The target is dihydroneopterin aldolase from a Chitinophagaceae bacterium.

Target sequence: MITIHLHNVLFYAYHGIHEEEKVLGNEYELSADIQFHEENEVIHSIQQTIDYVEIYNIIQKRMEVPSPLLETIIMDIGNSITKKYDNIRSISIHLKKNHPPVIGLQGSVGVSWQKQF

Starting binder sequence: SREEDERELEELLEEFRESGDEEDLQRIAQELYRVAYRLGRRAVTEIQQELIEILRERRRRRRRRR

Predicted complex (target, then binder):
Amino acid sequence: MITIHLHNVLFYAYHGIHEEEKVLGNEYELSADIQFHEENEVIHSIQQTIDYVEIYNIIQKRMEVPSPLLETIIMDIGNSITKKYDNIRSISIHLKKNHPPVIGLQGSVGVSWQKQF
Amino acid sequence: SREEDERELEELLEEFRESGDEEDLQRIAQELYRVAYRLGRRAVTEIQQELIEILRERRRRRRRRR
């Protein structure tokens, strides 16, 4: 089994339910772990693995479209990845908003999405 | 330097308060965050809270005119 890791990937985007968020934007942080079963004794080509550049591109494309809920965003990302790669055994994604626009809130808020096949 | 960053933040905040155009507000906010990150995560949080308050006050004023 091979696990592809994307850790602490940063995006600036204009997601959120509140009008202020559509103007100000926020920093989002995504981590993903994608496990697949290798069919070769040793992987020698990009066609034999899950290309983390393609994973990043899928994520970036979705992050560019403003949406009210983090749940929608993370589910769309997870579904797009698993649609493109039908050999995934498990996937876990974490998405957080690093500076939520809630007066007095220190920290971040986020969601996670995971599936096993 | 820290002093240059703090001065830049003050100038950008003034520009943000005076801007009426949404594209300018977005550009200025992005610049504020970029500068604030050089000062630390606490500065980013403080800038976010200040900008939120400015925008909420502007929205209250527009709502009262309707």
């Amino acid at each position: 089994m091979i696990t592809i890791h994307l850790h602490n990937v940063l995006f600036y985007a204009y997601h959120g339910i509140h009008e202020e968020e559509k103007v100000l934007g926020n920093e989002y942080e995504l981590s993903a772990d994608i496990q697949f079963h290798e069919e070769n004794e040793v992987i020698h080509s990009i066609q034999q693995t899950i290309d983390y550049v393609e994973i990043y591109n899928i994520i970036q494309k979705r992050m560019e479209v403003p949406s009210p809920l983090l749940e929608t965003i993370i589910m769309d990302i997870g579904n797009s990845i698993t649609k493109k790669y039908d050999n995934i055994r498990s996937i876990s994604i974490h998405l957080k908003k690093n500076h939520p626009p809630v007066i007095g809130l220190q920290g971040s808020v986020g969601v996670s999405w995971q599936k096993q096949f | 330097s820290r002093e240059e960053d703090e001065r830049e933040l003050e100038e950008l905040l003034e520009e943000f308060r005076e801007s009426g155009d949404e594209e300018d507000l977005q550009r200025i906010a992005q610049e504020l965050y970029r500068v604030a990150y050089r000062l630390g995560r606490r500065a980013v949080t403080e800038i976010q809270q200040e900008l939120i308050e400015i925008l909420r006050e502007r929205r209250r004023r527009r709502r009262r005119r309707r």

All structures and binding outcomes here are predictions, with no experimental measurements behind them.

## Step 1: Leu25Tyr + Val44Glu

Leu25Tyr + Val44Glu leaves predicted affinity about the same, so the starting design remains the baseline. On helix 2, Tyr25 rests against target Val23 as leucine did. On helix 3, Glu44 keeps the contact with target His99 but brings a negative charge near target Glu27. Elsewhere, new hydrogen bonds to the target backbone may offset those lost to its Tyr14 and Glu27.

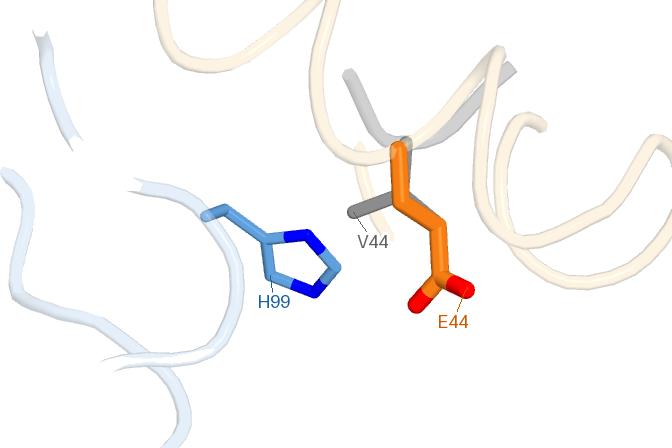
Val44Glu beside target His99, with the old side chain in gray, the new one in orange and the target in blue. Each close-up shows one of several predicted models, with close polar atoms joined by dashes; a bond that most other predictions lack is treated as absent in the text.

## Step 2: Phe16Gly + Arg56Thr

With Phe16Gly + Arg56Thr, the design is predicted to bind more weakly and is set aside. In the baseline, Phe16 on helix 1 covers target Leu24, and Arg56 on helix 3 forms a salt bridge with target Glu20. The variant cannot be placed reliably on the target. Losing either interaction could matter, as could glycine's tendency to loosen a helix.

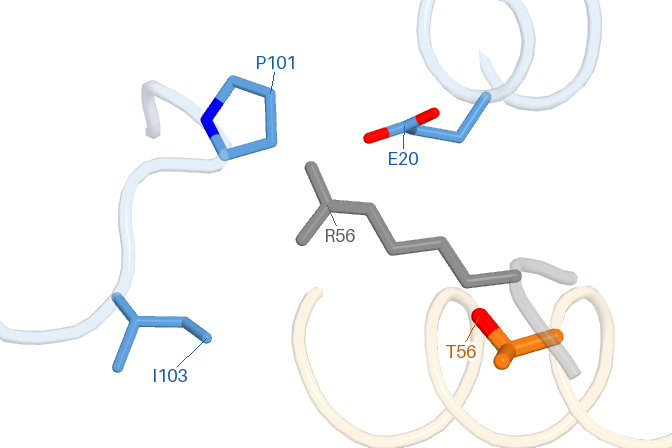
Arg56Thr with target Glu20, Pro101 and Ile103.

## Step 3: Val44Ala

Val44Ala is predicted to boost binding and enters the baseline. Alanine only grazes target His99, where valine sat snugly. However, binder Tyr33 now hydrogen-bonds to target Glu27 and His99, while binder Tyr37 gives up its bond to Glu27. The smaller side chain may let its neighbors settle better, and alanine also suits a helix better than valine does.

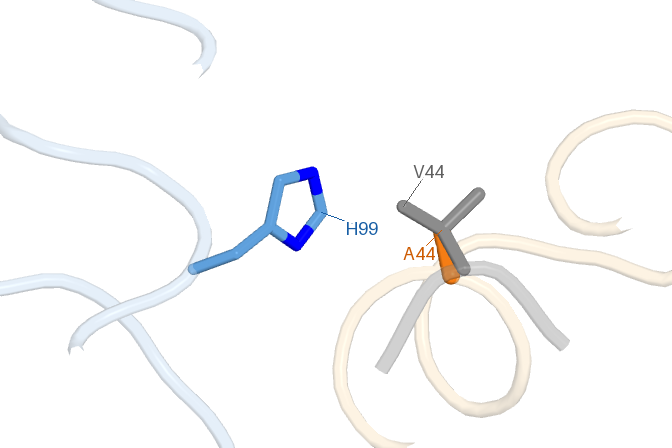
Val44Ala next to target His99.

## Step 4: Gln26Lys + Tyr37Lys

Predicted affinity increases with Gln26Lys + Tyr37Lys, and both helix 2 mutations are carried forward. Tyr37 hardly reached the target, whereas Lys37 forms a salt bridge with its Glu27. Lys26 still leans on target Val23, though without glutamine's hydrogen bond to that backbone. Binder Arg56 also pairs with target Glu20 in this model. Better charge matching is a plausible cause, but neither lysine is tested alone.

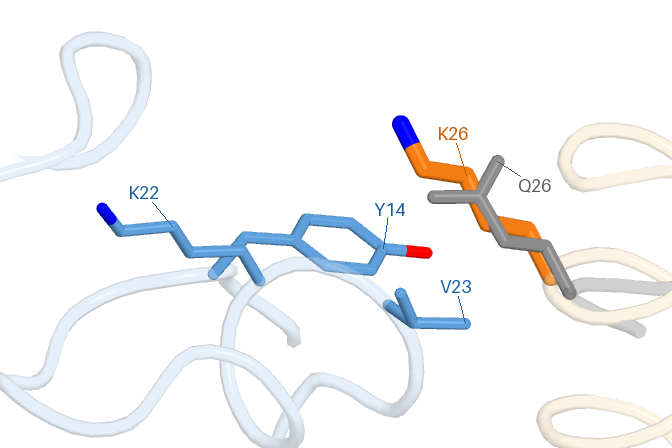
Gln26Lys near target Tyr14, Lys22 and Val23.

## Step 5: Gln30Leu + Tyr33Phe

The Gln30Leu + Tyr33Phe variant is expected to be a stronger binder and becomes the baseline. Leu30 stays against target Tyr12, and Phe33 against target Tyr12, Glu27 and His99, but the old side chains' hydrogen bonds to target Tyr14, Glu27 and His99 disappear. Binder Arg41 and Ala44 close in on His99, and binder Gln49 on target Pro101. Taken together, the pair suggests that this patch rewards nonpolar packing over those bonds.

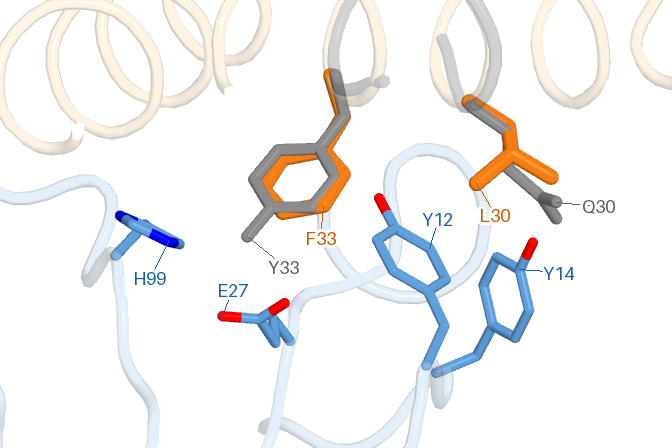
Gln30Leu + Tyr33Phe among target Tyr12, Tyr14, Glu27 and His99.

## Step 6: Lys37Trp + Gln49Ile

Lys37Trp + Gln49Ile is predicted to be severely damaging, and the baseline stands. Trp37 offers target Glu27 a neutral hydrogen bond in place of the salt bridge. On helix 3, Ile49 still touches target Pro101 and Ile103 but cannot reproduce glutamine's hydrogen bonds to the loop backbone at Val102, Gly104 and Leu105. Either polar loss, or both, could account for the drop.

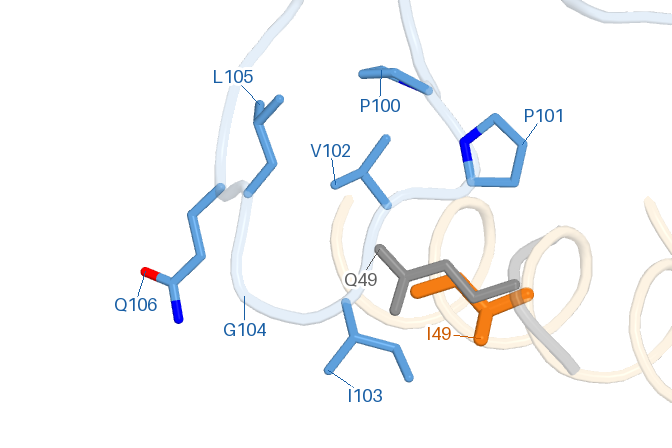
Gln49Ile along the target loop from Pro100 to Gln106.

## Step 7: Arg42Thr + Leu51Asp

Predicted affinity decreases sharply with Arg42Thr + Leu51Asp, so neither helix 3 mutation is kept. In the baseline, Arg42 only brushes target Gln106, while Leu51 lies against target Leu24. No dependable bound arrangement emerges for the variant. Aspartate is the likelier cause, since shielding a charge from water beside a leucine is costly.

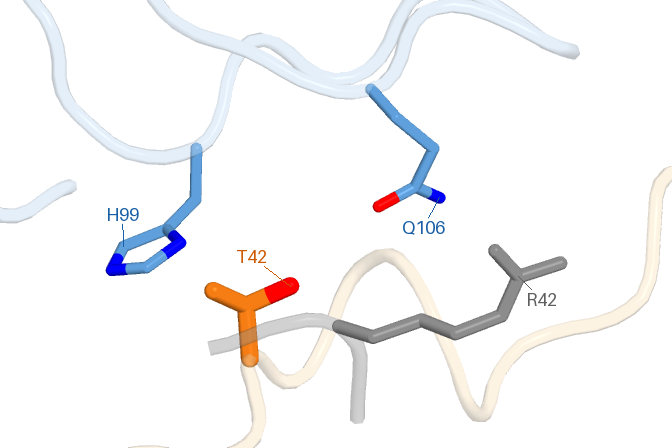
Arg42Thr near target His99 and Gln106, with the variant superimposed on the baseline's pose.

## Step 8: Leu51Tyr

Leu51Tyr alone is predicted to diminish binding greatly and is dropped. The model again finds no trustworthy placement, so it cannot show what replaces leucine's contact with target Leu24. A reasonable inference is that this site lacks room for a large ring with a polar tip.

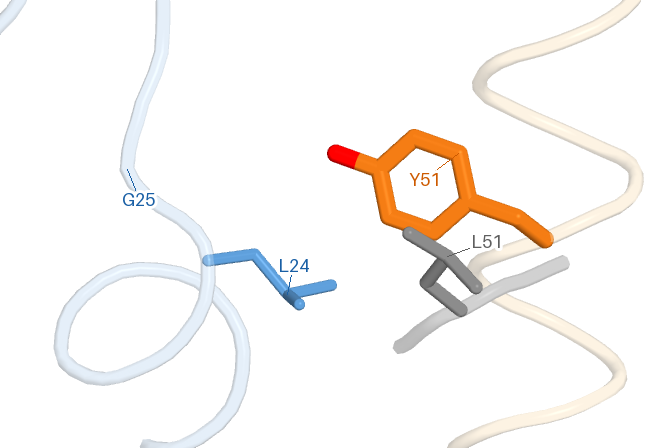
Leu51Tyr beside target Leu24 and Gly25.

## Step 9: Arg41Glu + Leu51Ala

Arg41Glu + Leu51Ala is predicted to be tolerated, with no gain to change the baseline. Glu41 trades arginine's hydrogen bond to the target Asn98 backbone for one to target His99, near the like charge of target Glu27. Ala51 scarcely reaches target Leu24, which also loses binder Phe16 but gains binder Gln48. Position 51 thus seems to accept a smaller side chain more readily than a charged or bulky one.

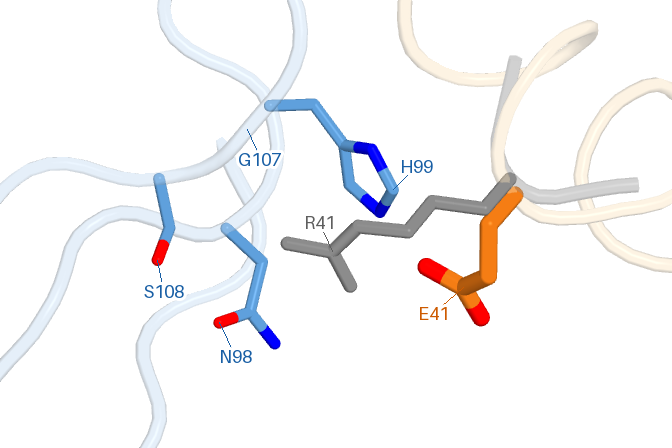
Arg41Glu with target Asn98, His99, Gly107 and Ser108.

## Step 10: Ile52Leu + Glu53Ala

The design carrying Ile52Leu + Glu53Ala is expected to bind about as well as the baseline, which is retained. On helix 3, Leu52 meets target Glu20, Leu24 and Pro101 just as isoleucine did, in keeping with their similar size. Ala53 lets go of target Ile103, suggesting that glutamate's contact there contributes little.

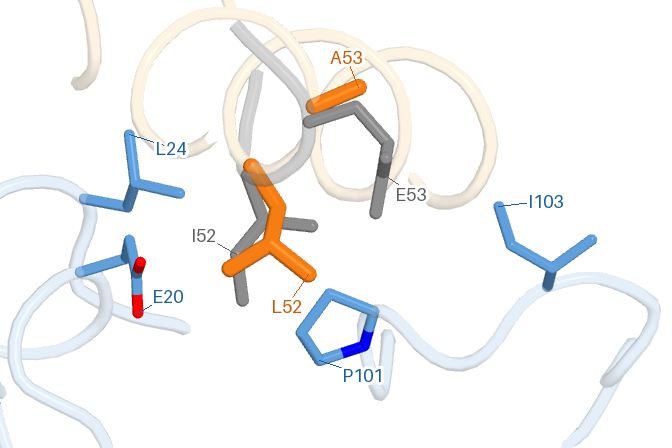
Ile52Leu + Glu53Ala facing target Glu20, Leu24, Pro101 and Ile103.

## Step 11: Glu46Lys

Predicted affinity holds about level with Glu46Lys, and the mutation is not adopted. Glu46 on helix 3 only skims target Gln106, and lysine finds no lasting partner. The position probably lies too far toward the edge of the interface for a charge reversal to matter.

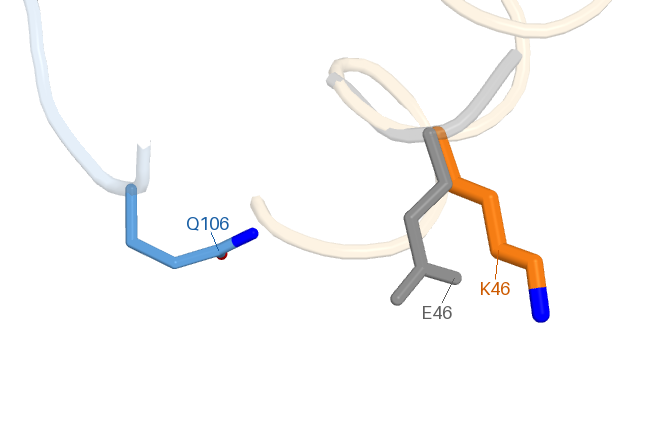
Glu46Lys near target Gln106.

## Step 12: Phe33Met + Ala44Gly

Phe33Met + Ala44Gly is expected to give a weaker binder, so the baseline is unchanged. Met33 keeps target His99 but loses the ring's contacts with target Tyr12 and Glu27. Gly44 has little contact with His99, and binder Arg41 no longer rests on it. A new hydrogen bond from the binder's Thr45 backbone to that histidine apparently cannot compensate for thinner packing, a more flexible helix, or both.

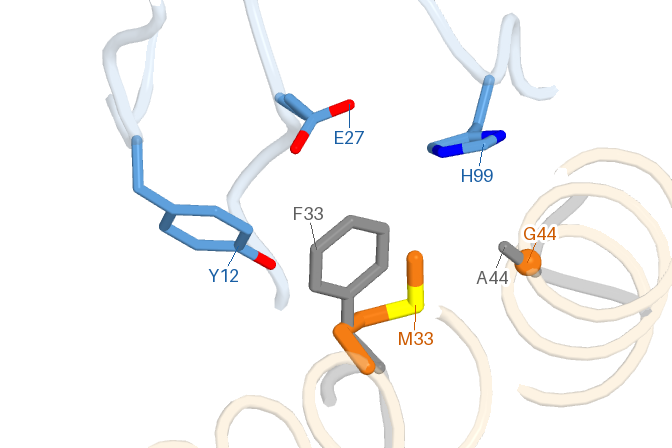
Phe33Met + Ala44Gly around target Tyr12, Glu27 and His99.

## Step 13: Gln48Ile + Gln49Trp

Gln48Ile + Gln49Trp is predicted to be roughly neutral and is not carried forward. Ile48 exchanges a hydrogen bond to the target Gly25 backbone for contact with target Pro101. Trp49 spreads along the target loop from Pro101 to Gln106, keeping a hydrogen bond to the Val102 backbone but losing those to Gly104 and Leu105. Its broad ring and NH donor, both absent from the Ile49 of step 6, may make up the difference.

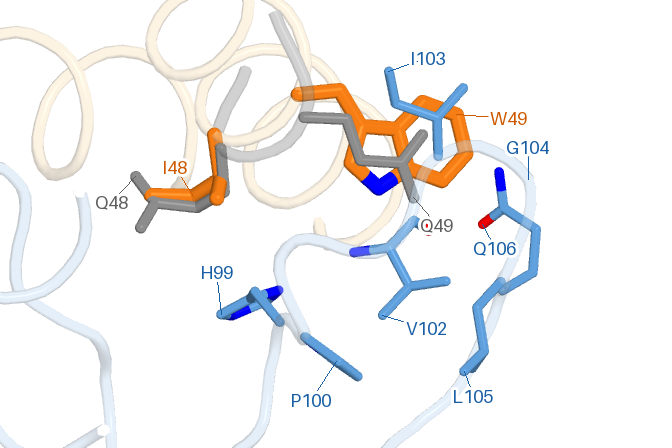
Gln48Ile + Gln49Trp with target His99, Pro100 and Val102 through Gln106.

## Step 14: Leu30Met

The Leu30Met variant is predicted to bind more weakly, and leucine stays. Both side chains sit against target Tyr12, so the contacts do not explain the difference. The more flexible methionine may cost more to hold in place.

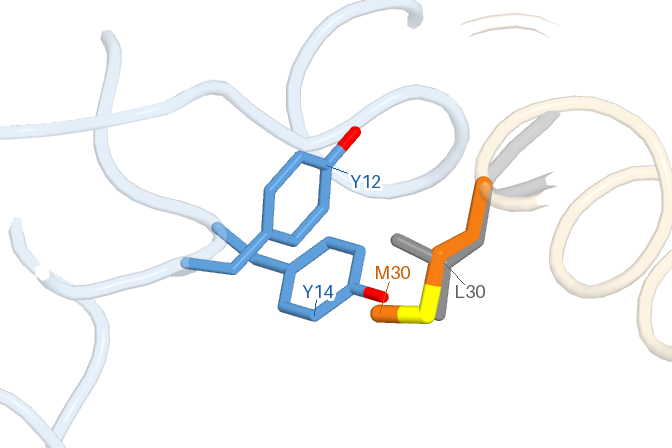
Leu30Met beside target Tyr12 and Tyr14.

## Step 15: Ile52Phe

With Ile52Phe, the design is predicted to bind more tightly and becomes the baseline. Phenylalanine preserves isoleucine's contacts with target Glu20, Leu24 and Pro101 and extends to target His18 and Glu21. The ring appears to fill space that neither isoleucine nor leucine reaches, outweighing the lost packing between binder Arg41 and target His99.

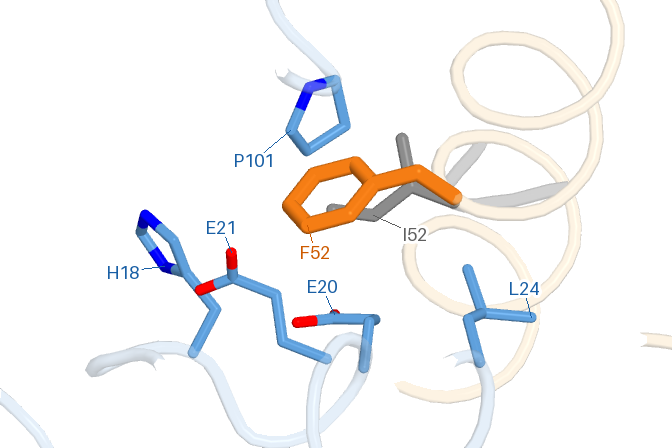
Ile52Phe among target His18, Glu20, Glu21, Leu24 and Pro101.

## Step 16: Leu55Tyr + Arg56Tyr

Leu55Tyr + Arg56Tyr is predicted to diminish binding and is discarded. On helix 3, Tyr55 adds target Glu19 to leucine's contacts with Glu20, Val23 and Leu24, while Tyr56 still touches Glu20 but lacks a complementary charge. Binder Glu22 and Lys26 leave target Val23, the lysine turning to target Tyr14 and Lys22, and binder Leu51 leaves target Leu24. The added bulk may disturb the surrounding fit.

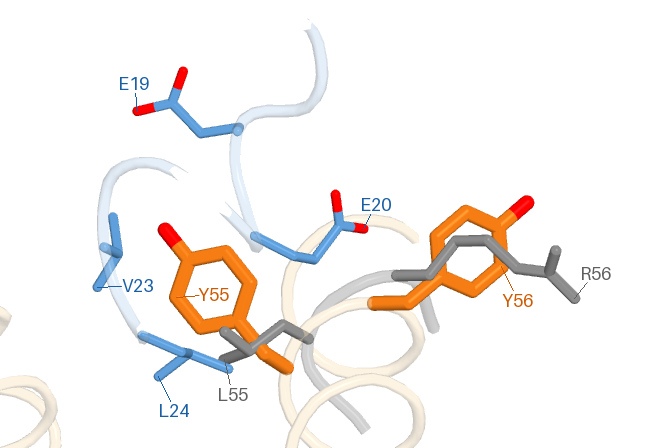
Leu55Tyr + Arg56Tyr opposite target Glu19, Glu20, Val23 and Leu24.

## Step 17: Ala29Phe + Arg41Asp

Predicted affinity decreases steeply with Ala29Phe + Arg41Asp, and the baseline holds. Phe29 on helix 2 contacts target Leu24 as alanine did. Asp41 rests on target His99 without arginine's hydrogen bond to the target Asn98 backbone, while binder Gln49 gains bonds to the target loop. These contacts do not explain so large a loss. Since an acidic residue at 41 is tolerated in step 9, crowding by Phe29 is the stronger suspect, though it is not tested alone.

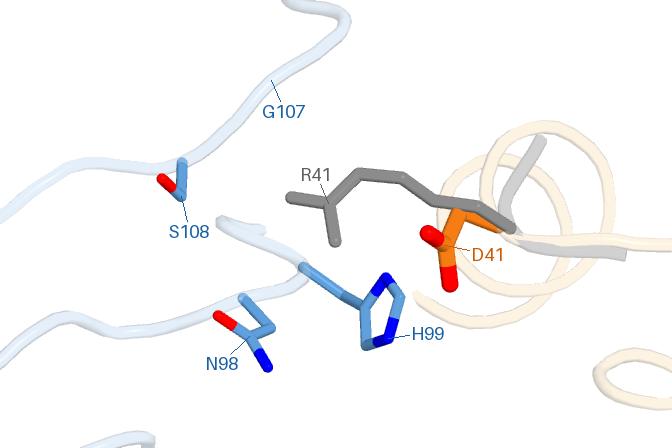
Arg41Asp with target Asn98, His99, Gly107 and Ser108.

## The resulting design

The best design is the baseline from step 15, carrying Gln26Lys + Gln30Leu + Tyr33Phe + Tyr37Lys + Val44Ala + Ile52Phe. It is predicted to bind far more tightly than the starting design, and its interface is modelled with confidence.

Final binder sequence: SREEDERELEELLEEFRESGDEEDLKRIALELFRVAKRLGRRAATEIQQELFEILRERRRRRRRRR

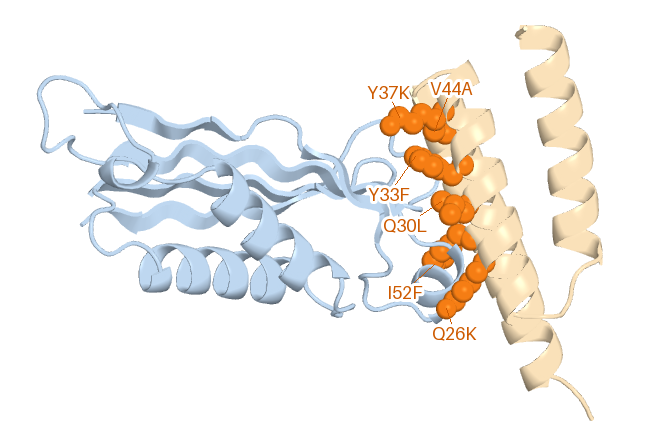
The final complex, with the target in pale blue, the binder in pale orange and the mutated side chains as orange spheres.

## What this target wants

The predictions favor closely fitted nonpolar packing around target Val23 and Leu24, supplied by binder Phe16, Ala29, Leu51 and Leu55, with an aromatic ring at 52 spanning target His18 and Pro101. Around target Tyr12 and His99, they favor leucine at binder position 30, phenylalanine at 33 and alanine at 44. Phe52 and Ala44 each bring a predicted gain alone, whereas the other gains come in pairs.

The favored designs also offer positive charge to the target's acids, with binder Lys37 at Glu27 and binder Arg56 and Arg59 at Glu20. At binder position 49, they carry a hydrogen-bond donor such as glutamine for the target's Val102 to Leu105 backbone. Binder positions 25, 46 and 53 appear more permissive.

The predictions argue directly against tyrosine at binder position 51 and methionine at 30. Less certainly, because the mutations come paired, they discourage aspartate at 51, large rings at 29, 37, 55 and 56, isoleucine at 49, methionine at 33, and glycine at 16 or 44.